Interviewer: What is the target?

Designer: A bacterial NIPSNAP domain-containing protein, or possibly one domain of it. The binder is a nanobody.

Interviewer: Here are the sequences, each numbered consecutively from its first residue.

Target: MDRGLWITWYDLPAAGRDAYLSWLHGAYVPKVLARPGVLWAAHYASEEKETVVLSGEKGRLKHVESGVVPAGDRFILLFGGEEAHVFANPTPAAFHAELPEKDRNMLAMRIGERANIMTEYSRVLGPAAGKPAPDMALSPGIQLGSFNAGSHEDEDELAAWYAQWRMPCMEKLPGCVRVRNLASVSGWAKHGILYEFTSVAARNEHFVHHESSNPEMEAWTDRVVRKLVHAPGSPSLAHRIWPPIKT

Starting nanobody: QVQLVESGGGSVQAGGSLRLSCVASGDTDSINTMGWFRQAPGKEREGVAALRIIYGITYYADSVKGRFTVSLDNAKNTVYLQMNSLKPEDTALYYCAAAERPFVGFERRGEVDYWGQGTQVTVSA

Folding the sequences together gives this model.
């Protein structure tokens, strides 16, 4: 039901950050949630880059050249909707243009803002998936990839690798809640992958080395990943800051 | 199935206060939005207040902002509507509403999954 996503990456200055966050969570998010077809919202703070442990060989990840796309990556704001067209009626730019001047001034504090309207085309549930009662908020920890692949053949291999290896692995991964394959309707990059974990700690414990006992599949992952070109800061590892994680 | 039972309706003079209660029972774990609608004679049912349970975010119709407050007691599965500074225009049959999906825009009445039977509020001049 929630196959549409509006994802925004950005940075904030230290000055005025608390006021921005109070406004975002108390005024802006409620306005978006009131739009027809919008189902949920979640706001994340990315982990410090020096603390992020990536799977596989160090240096196999490639990133887009500096200046090609906006580079903000410290905060991630996600909205889920019934379908991607929810976020094109109106578009983010059109929606923002009609907001009061006060709201537009707060939005202008965003640095290096990049937005994607995306559609989910597949999902799997992990062992930590919640009970059937709907919890529309995203999980406390996420890993979010935003990237392009090379040729059509490279994309076919990426799709095959997701369908045959990565997604089935996530169904069995301790601490994994859900994983969604995403395709862009609007914005850079074409491909996205949203992993949900019970926490960032659970992701670090279970995800980083999950392929090490299967060298053939580990080699396949390496071949696929080396062909991707990531957005700045992708893959993002982040913890939810709103709605607050309950203790 | 979810059942909603309202209480707290009655008659009051203009400027007075009333507190409506709605107890939810049954399969309530699936409910993400609860709120209140009202219907005056000869008028369409209109949204009054709504609460997104997960977020604690409240929404109000312009006609009641600053006078009405919606709140939730999760332990008792009970939503309240505190109505202050009541006006004769507030006279209506008040319905508790619950949904698995959002209805916080009020024009989305079709998103309500469960309705209560209604409780009458009458405000005299």
């Amino acid at each position: 039901m929630d196959r549409g996503l509006w994802i925004t990456w950005y940075d904030l200055p230290a000055a005025g950050r608390d006021a921005y966050l109070s406004w975002l969570h108390g005024a802006y998010v409620p306005k978006v949630l009131a739009r027809p077809g919008v189902l949920w919202a979640a706001h994340y703070a990315s982990e410090e880059k020096e603390t992020v442990v990536l799977s596989g060989e160090k240096g196999r990840l490639k990133h887009v050249e500096s200046g090609v796309v906006p580079a903000g990556d410290r905060f991630i704001l996600l909205f889920g909707g019934e379908e991607a067209h929810v976020f094109a009626n109106p578009t983010p730019a059109a929606f923002h243009a009609e907001l009061p001047e006060k709201d537009r001034n707060m939005l202008a504090m965003r640095i290096g803002e990049r937005a994607n309207i995306m559609t989910e085309y597949s999902r799997v549930l992990g062992p930590a998936a919640g009970k059937p009662a709907p919890d529309m908020a995203l999980s406390p920890g996420i890993q979010l990839g935003s990237f392009n692949a090379g040729s059509h053949e490279d994309e076919d291999e990426l799709a095959a690798w997701y369908a045959q290896w990565r997604m089935p692995c996530m169904e069995k991964l301790p601490g994994c809640v859900r994983v969604r394959n995403l395709a862009s309707v609007s914005g850079w990059a074409k491909h996205g992958i949203l992993y949900e974990f019970t926490s960032v700690a659970a992701r670090n414990e279970h995800f980083v080395h999950h392929e090490s006992s299967n060298p053939e599949m580990e080699a396949w992952t390496d071949r696929v990943v080396r062909k991707l070109v990531h957005a700045p800061g992708s893959p993002s590892l982040a913890h939810r800051i709103w709605p607050p994680i309950k203790t | 199935q979810v059942q909603l039972v309202e209480s707290g309706g009655g008659s009051v003079q203009a400027g007075g206060s009333l507190r409506l209660s709605c107890v939810a029972s049954g399969d309530t774990d699936s409910i993400n939005t609860m709120g209140w609608f009202r219907q005056a004679p000869g008028k369409e049912r209109e949204g009054v207040a709504a609460l997104r349970i997960i977020y604690g975010i409240t929404y109000y119709a312009d006609s009641v902002k600053g006078r009405f407050t919606v709140s939730l007691d999760n332990a008792k599965n009970t939503v309240y509507l505190q109505m202050n500074s009541l006006k004769p225009e507030d006279t209506a049959l008040y319905y508790c509403a619950a949904a698995e999906r959002p209805f916080v825009g009020f024009e989305r009445r079709g998103e309500v999954d469960y309705w209560g039977q209604g409780t009458q509020v009458t405000v005299s001049a």

Where is the site?

Designer: It spans the target's helical Pro30, Leu33 and Ala34, strand residues Leu39 to Ala41 and Trp242, and loop residues including Pro36, Pro134 to Ala137 and Pro243. Every structure and outcome here is a computer prediction, not a measurement.

Interviewer: Each variant changes the best nanobody so far, the parent. After Ser30→Leu, Tyr59→Phe and Val104→Leu, how well does it bind?

Designer: Far less well, by prediction, with no reliable placement. In the parent, Ser30 has no steady contact, Tyr59 and Val104 rest against the target's Ala34, and Tyr59 hydrogen-bonds to the target's Pro30 backbone. Phenylalanine lacks the hydroxyl for that bond, one possible cause among three changes.

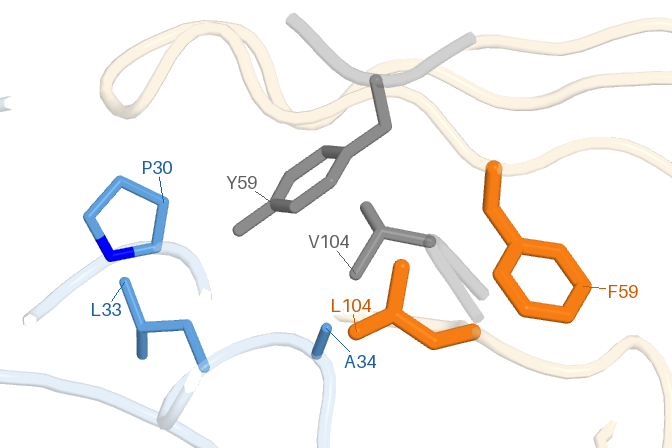
Val104→Leu and Tyr59→Phe beside the target's Pro30, Leu33 and Ala34, with old side chains gray, new ones orange and target residues blue. These views use one predicted model apiece and draw its polar contacts as dashes; the text follows the consensus of the predictions, so the two can differ.

Interviewer: Does Ala99→Gly give better affinity than the parent has?

Designer: Yes, predicted affinity improves, and this becomes the parent. Neither residue steadily touches the target, so contacts don't explain it. Glycine may let CDR3 settle more comfortably.

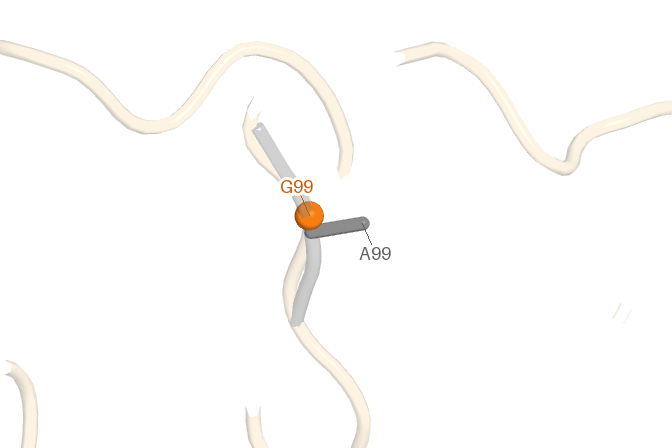
Ala99→Gly, with no target residue near enough to draw.

Interviewer: With Ile54→Phe, Glu107→Gly and Glu111→Arg, does it attach better?

Designer: No, it is predicted to attach less well. Ile54 touches the target's Asp135 and Met136, while the larger Phe54 reaches Pro134, Asp135, Ala137 and Pro243. The binder's Arg52 gains a salt bridge to that aspartate, and Glu111's like-charge pairing with the target's Glu82 disappears. Position 107 has no steady contact either way. However, packing on the target's Leu33, Ala34 and Pro36 is lost, which may outweigh the gains.

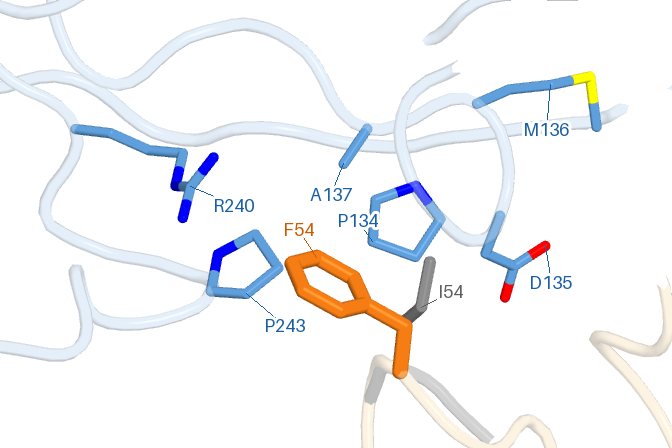
Ile54→Phe beside the target's Pro134 to Ala137, Arg240 and Pro243.

Interviewer: True or false: Thr33→Ser, Glu100→Asp and Pro102→Ile make a weaker binder.

Designer: True, much weaker in the prediction. Positions 33 and 100 have no steady contact before or after, but Ile102 loses the proline's hold on the target's Leu39. The binder shifts, its Phe103 and Phe106 replace Val104 against the target's Ala34, and its Arg108 loses a salt bridge to the target's Glu82.

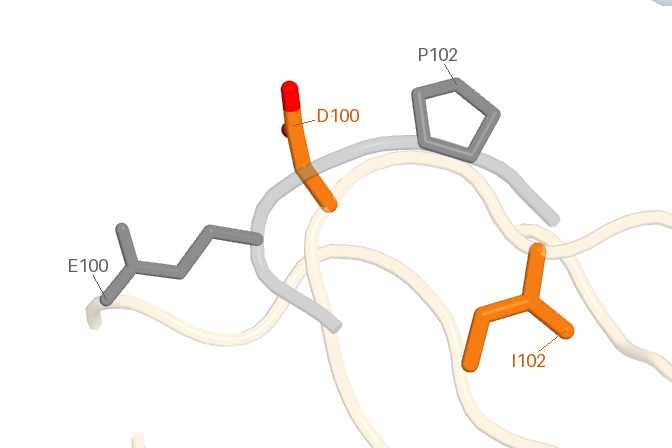
Pro102→Ile and Glu100→Asp, with the old binder laid onto the new pose and no target residue near enough to draw.

Interviewer: How does Thr33→Ser alone alter the interaction?

Designer: The predicted interaction is greatly diminished. Neither side chain holds the target, yet the binder shifts and again loses Arg108's salt bridge. Threonine's methyl group may support the loops in this parent. This change alone could account for the previous decline.

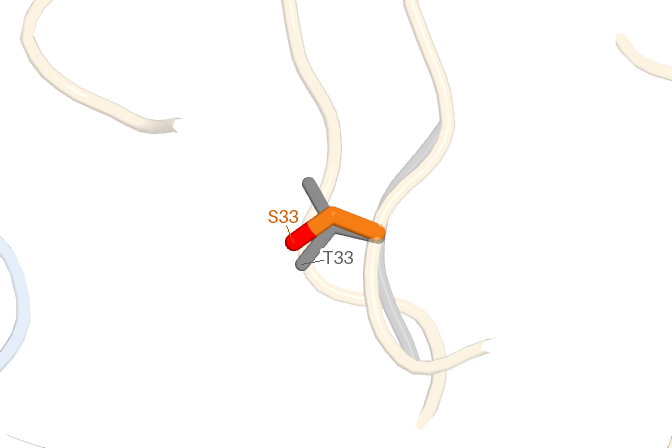
Thr33→Ser, with no target residue near enough to draw.

Interviewer: How well does it bind after Asn32→Met, Tyr55→Ile and Arg108→Met?

Designer: Probably far less well. Asn32 only grazes the target, but Tyr55 lies against the target's Leu33, Trp242 and Pro243 and hydrogen-bonds to its Ala41 backbone. Isoleucine has neither ring nor hydroxyl. Met108 gives up arginine's contacts with the target's Pro36 and Glu82. The binder docks differently, with Met32 and Ile55 against the target's Asp222, Arg223 and Val225.

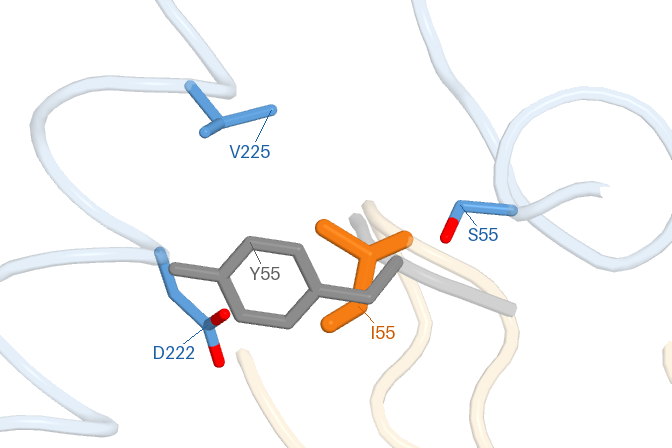
Tyr55→Ile near the target's Ser55, Asp222 and Val225, with the old binder laid onto the new pose.

Interviewer: Do Thr33→Ser, Ile54→Phe and Glu107→Gly together improve affinity?

Designer: Yes, computed affinity rises, and all three enter the parent. Phe54 again spreads across the target's Pro134, Asp135, Ala137 and Pro243. The binder's Asn32 and Tyr55 pack against that aspartate and Arg52 forms a salt bridge with it, although contacts with the target's Leu33, Leu39 and Glu82 are lost. Ser33 and Gly107 have no steady contacts. Each change has appeared in a poorer variant, so context evidently matters. This differs from the earlier Phe54 variant only in having Ser33 and keeping Glu111.

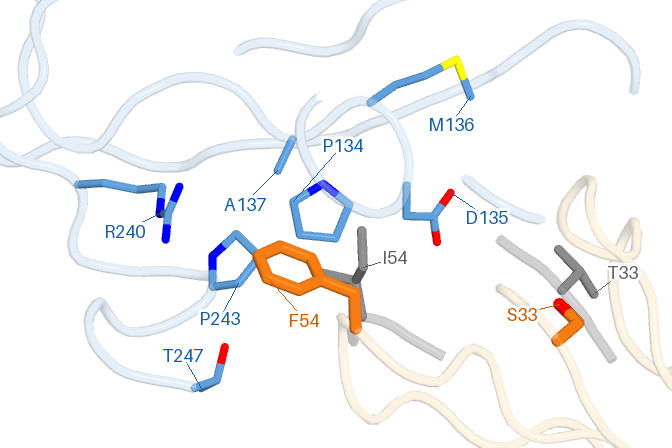
Ile54→Phe and Thr33→Ser, with the target's Pro134 to Ala137, Arg240 and Pro243.

Interviewer: Does it attach better with Arg52→Lys, Phe54→Leu and Gly105→Tyr?

Designer: No, predicted attachment is far poorer, with no dependable pose. Arg52 engages both the target's Leu39 backbone and Asp135, and lysine may keep the charge without spanning both. Leucine offers less flat surface than Phe54, and tyrosine adds bulk where Gly105 skims the target's Ala34. Any of these could contribute.

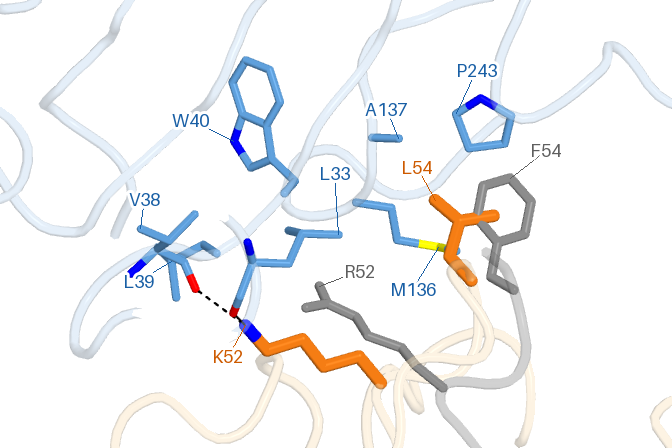
Phe54→Leu and Arg52→Lys, with target residues including Leu39, Trp40, Ala137 and Pro243.

Interviewer: True or false: Arg52→Gly and Tyr59→Ala weaken binding.

Designer: True, predicted binding drops sharply, and no convincing placement emerges. Glycine removes Arg52's polar links, while alanine removes the ring lying on the target's Pro30 and Ala34, along with its hydrogen-bonding hydroxyl. Losing both likely leaves too little to orient the binder.

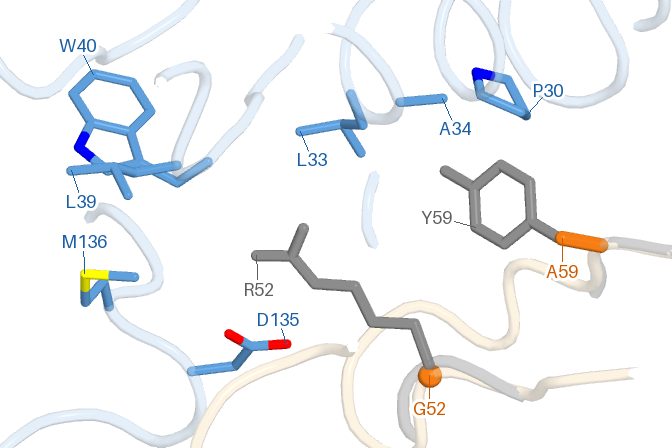
Tyr59→Ala and Arg52→Gly, laid onto the earlier pose near the target's Pro30, Ala34, Leu39 and Asp135.

Interviewer: What do Asn32→Met and Phe54→Glu do to the interaction?

Designer: They greatly diminish it in the prediction, leaving the pose uncertain. Both original residues touch the target's Asp135. Glutamate would put a negative charge beside it and remove the ring from a largely nonpolar patch, though the methionine may also contribute.

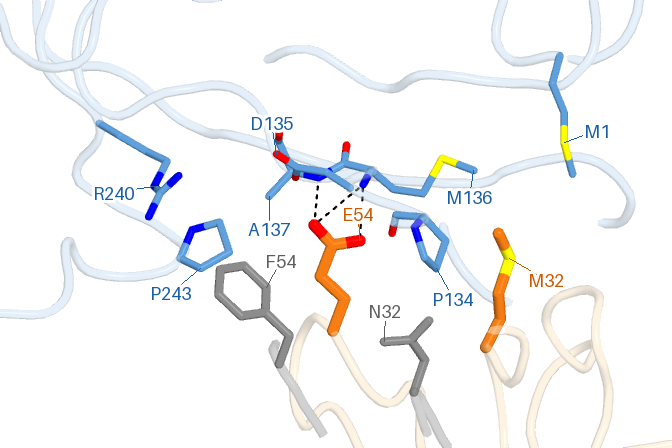
Phe54→Glu and Asn32→Met, with the target's Pro134 to Ala137, Arg240 and Pro243.

Interviewer: After Ile57→Lys, how well does it bind?

Designer: Probably far less well, and it cannot be placed with confidence. Ile57 nestles against the target's Pro30 and Trp242. As this is the only change, it suggests that this hydrophobic spot tolerates a long, charged side chain poorly.

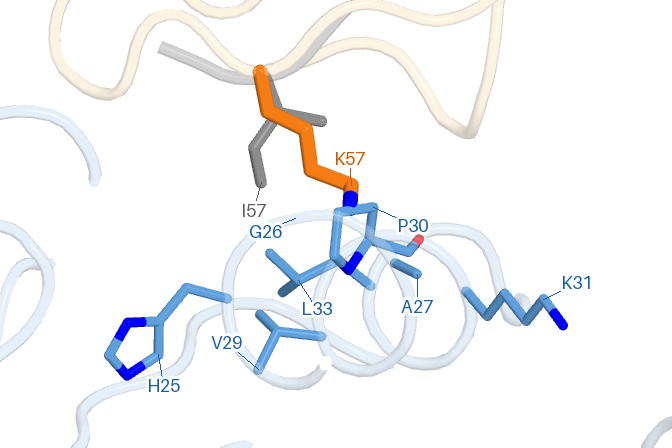
Ile57→Lys, laid onto the earlier pose near the target's Val29, Pro30, Lys31 and Leu33.

Interviewer: Do Phe54→Ile, Tyr55→Arg and Pro102→Asn give better affinity?

Designer: No, expected affinity is much poorer. Both rings leave the patch around the target's Pro243, position 102 leaves its Asp135, and the binder docks another way. Ile54 meets the target's Arg60, Leu61 and Arg226, and Asn102 hydrogen-bonds to its Asp222. Arg55 forms salt bridges with the target's Glu211 and Asp222 but sits near its like-charged Arg166. These contacts apparently cannot replace the aromatic packing.

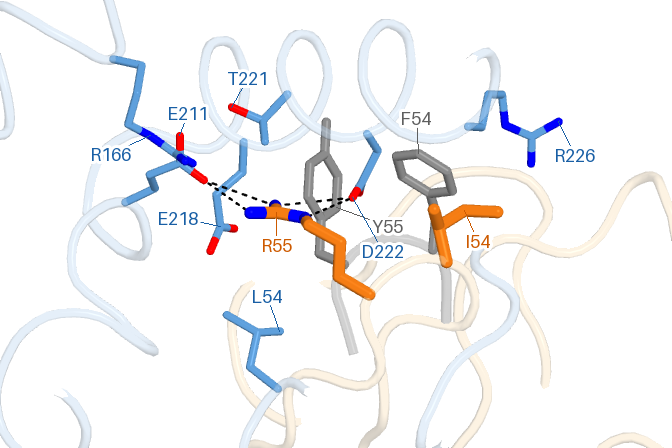
Tyr55→Arg and Phe54→Ile near the target's Arg166, Glu211, Asp222 and Arg226, with the old binder laid onto the new pose.

Interviewer: With Ile57→Leu, Pro102→Lys and Gly105→Lys, does it attach better?

Designer: No, modelled attachment is far weaker. Leu57 keeps the target's Pro30 but loses Trp242, and neither lysine finds a steady partner. The binder shifts, losing Tyr59's packing on the target's Pro30 and Val104's on its Ala34. Either leucine's different branching or the added charges could be responsible.

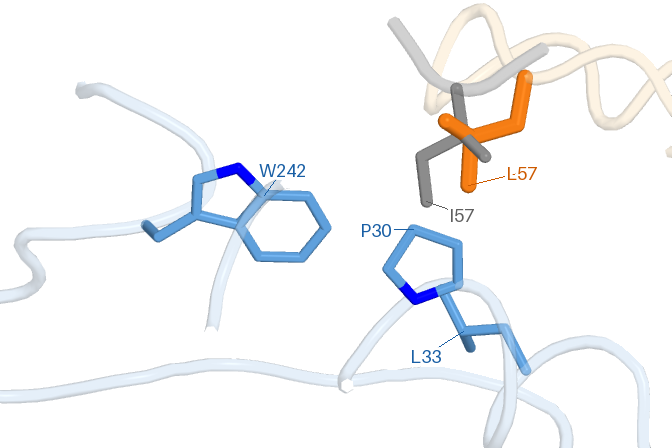
Ile57→Leu beside the target's Pro30, Leu33 and Trp242.

Interviewer: True or false: Pro102→Ile and Phe103→Leu make a weaker binder.

Designer: False, it is predicted to be stronger, and both are carried forward. Ile102 gives up the proline's contact with the target's Asp135, while Leu103 reaches the target's Ala34, where Phe103 has no steady contact. Phe106 joins it there as Val104 leaves. The binder's Arg101 and Arg108 settle on the target's Leu39 and Pro36, respectively, although Phe54 loses the aspartate. CDR3 seems to fit better overall, but neither change can take sole credit.

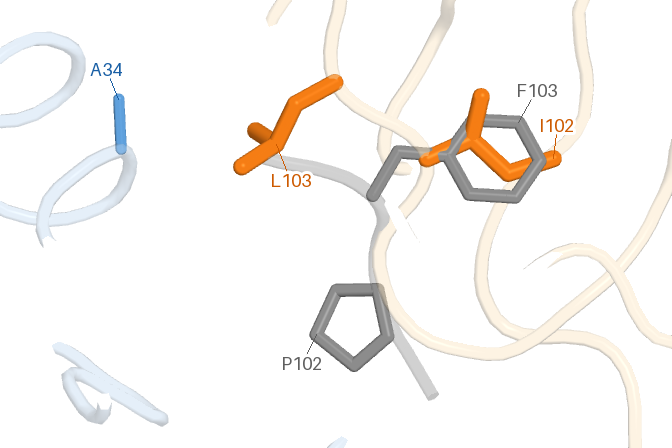
Pro102→Ile and Phe103→Leu near the target's Ala34, with the old binder laid onto the new pose.

Interviewer: How do Arg52→Gln, Phe54→Ile and Leu103→Met alter the interaction?

Designer: The computed interaction is much diminished. Met103 still touches the target's Ala34, but neutral Gln52 loses both the salt bridge and the backbone hydrogen bond. Ile54 touches only the target's Met136, and the binder's Asn32 and Tyr55 leave its Asp135. New backbone hydrogen bonds elsewhere apparently don't compensate.

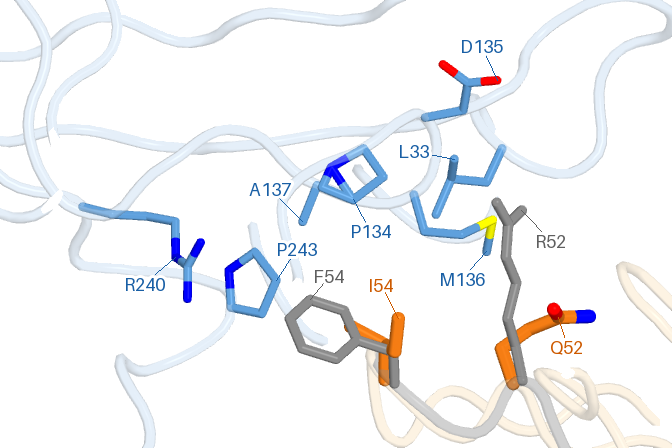
Phe54→Ile and Arg52→Gln, with the target's Leu33, Pro134 to Ala137 and Pro243.

Interviewer: How well does it bind after Phe54→Ala, Ile57→Leu and Leu103→Phe?

Designer: Probably far less well. Leu57 and Phe103 keep their predecessors' partners, but little Ala54 touches only the target's Asp135, abandoning Pro134, Ala137 and Pro243. The binder's Arg52 also loses its backbone hydrogen bond. The missing ring is a plausible cause, though it isn't isolated.

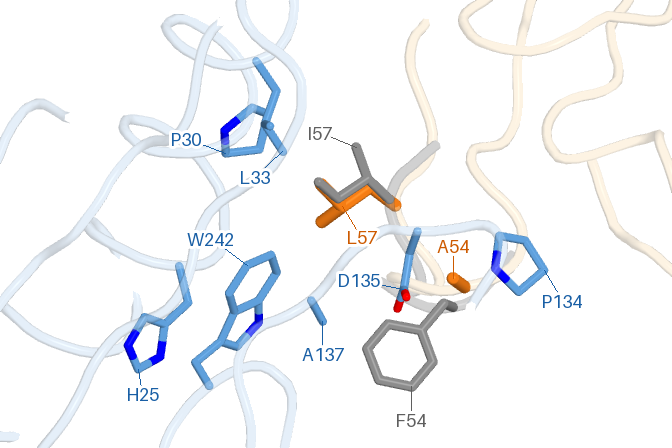
Phe54→Ala and Ile57→Leu, with target residues including Pro30, Pro134, Asp135 and Trp242.

Interviewer: Do Phe54→Trp and Phe106→Leu improve affinity?

Designer: No, predicted affinity is much poorer. Trp54 keeps phenylalanine's partners and adds the target's Asp135. But Leu106 loses the target's Ala34, as does Leu103, and the binder's Arg101 and Arg108 lose their packing. The larger ring may displace the binder, or Phe106 may be needed to brace CDR3.

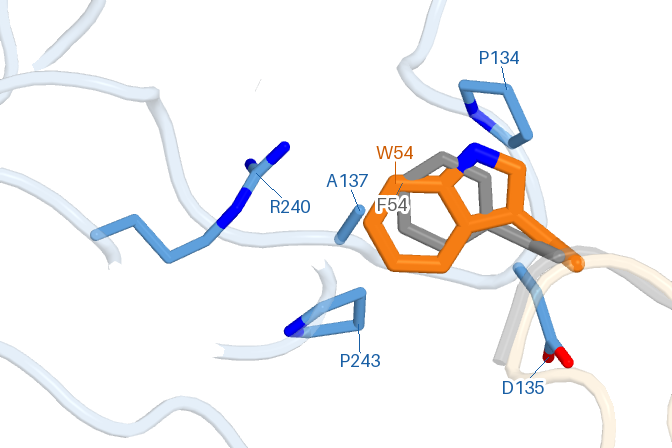
Phe54→Trp beside the target's Pro134, Asp135, Ala137, Arg240 and Pro243.

Interviewer: Which design is best overall?

Designer: The one carrying Thr33→Ser, Ile54→Phe, Ala99→Gly, Pro102→Ile, Phe103→Leu and Glu107→Gly. It is predicted to bind far better than the start, with a confidently modelled interface.

Final nanobody: QVQLVESGGGSVQAGGSLRLSCVASGDTDSINSMGWFRQAPGKEREGVAALRIFYGITYYADSVKGRFTVSLDNAKNTVYLQMNSLKPEDTALYYCAAGERILVGFGRRGEVDYWGQGTQVTVSA

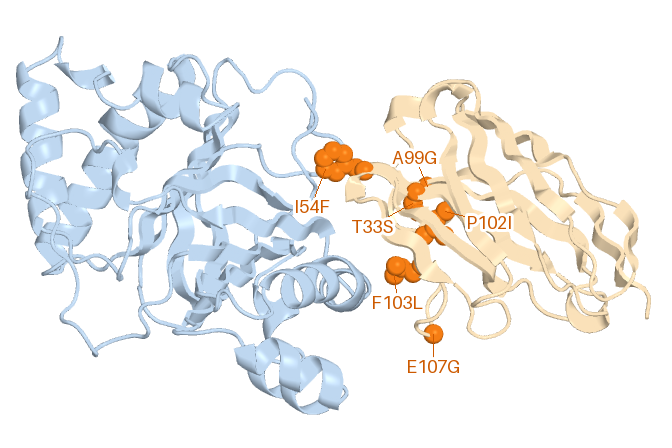
The final complex, with the target pale blue, the binder pale orange and side chains that differ from the start as orange spheres.

Interviewer: What does this target want from a binder?

Designer: The predictions favor a largely hydrophobic CDR2 surface with well-placed polar groups. Phe54 covers the target's Pro134, Ala137 and Pro243, and branched, nonpolar Ile57 meets its Pro30 and Trp242. Tyr55 lies on the target's Trp40, Trp242 and Pro243 and hydrogen-bonds to its Asp135 backbone, while Tyr59 supplies both ring and hydrogen bond at its Pro30. Arg52 links the target's Leu39 backbone and Asp135, with the binder's Asn32 alongside.

In CDR3, they favor hydrophobic Leu103 and Phe106 against the target's Ala34, Arg101 and Arg108 against its Leu39 and Pro36, and glycine at binder position 99.

They disfavor lysine at binder position 57 and, with less certainty because those changes come in groups, replacing Arg52 or either tyrosine, or shrinking or charging Phe54. Even a position without steady contacts, such as the binder's 33, needs judging together with the changes around it.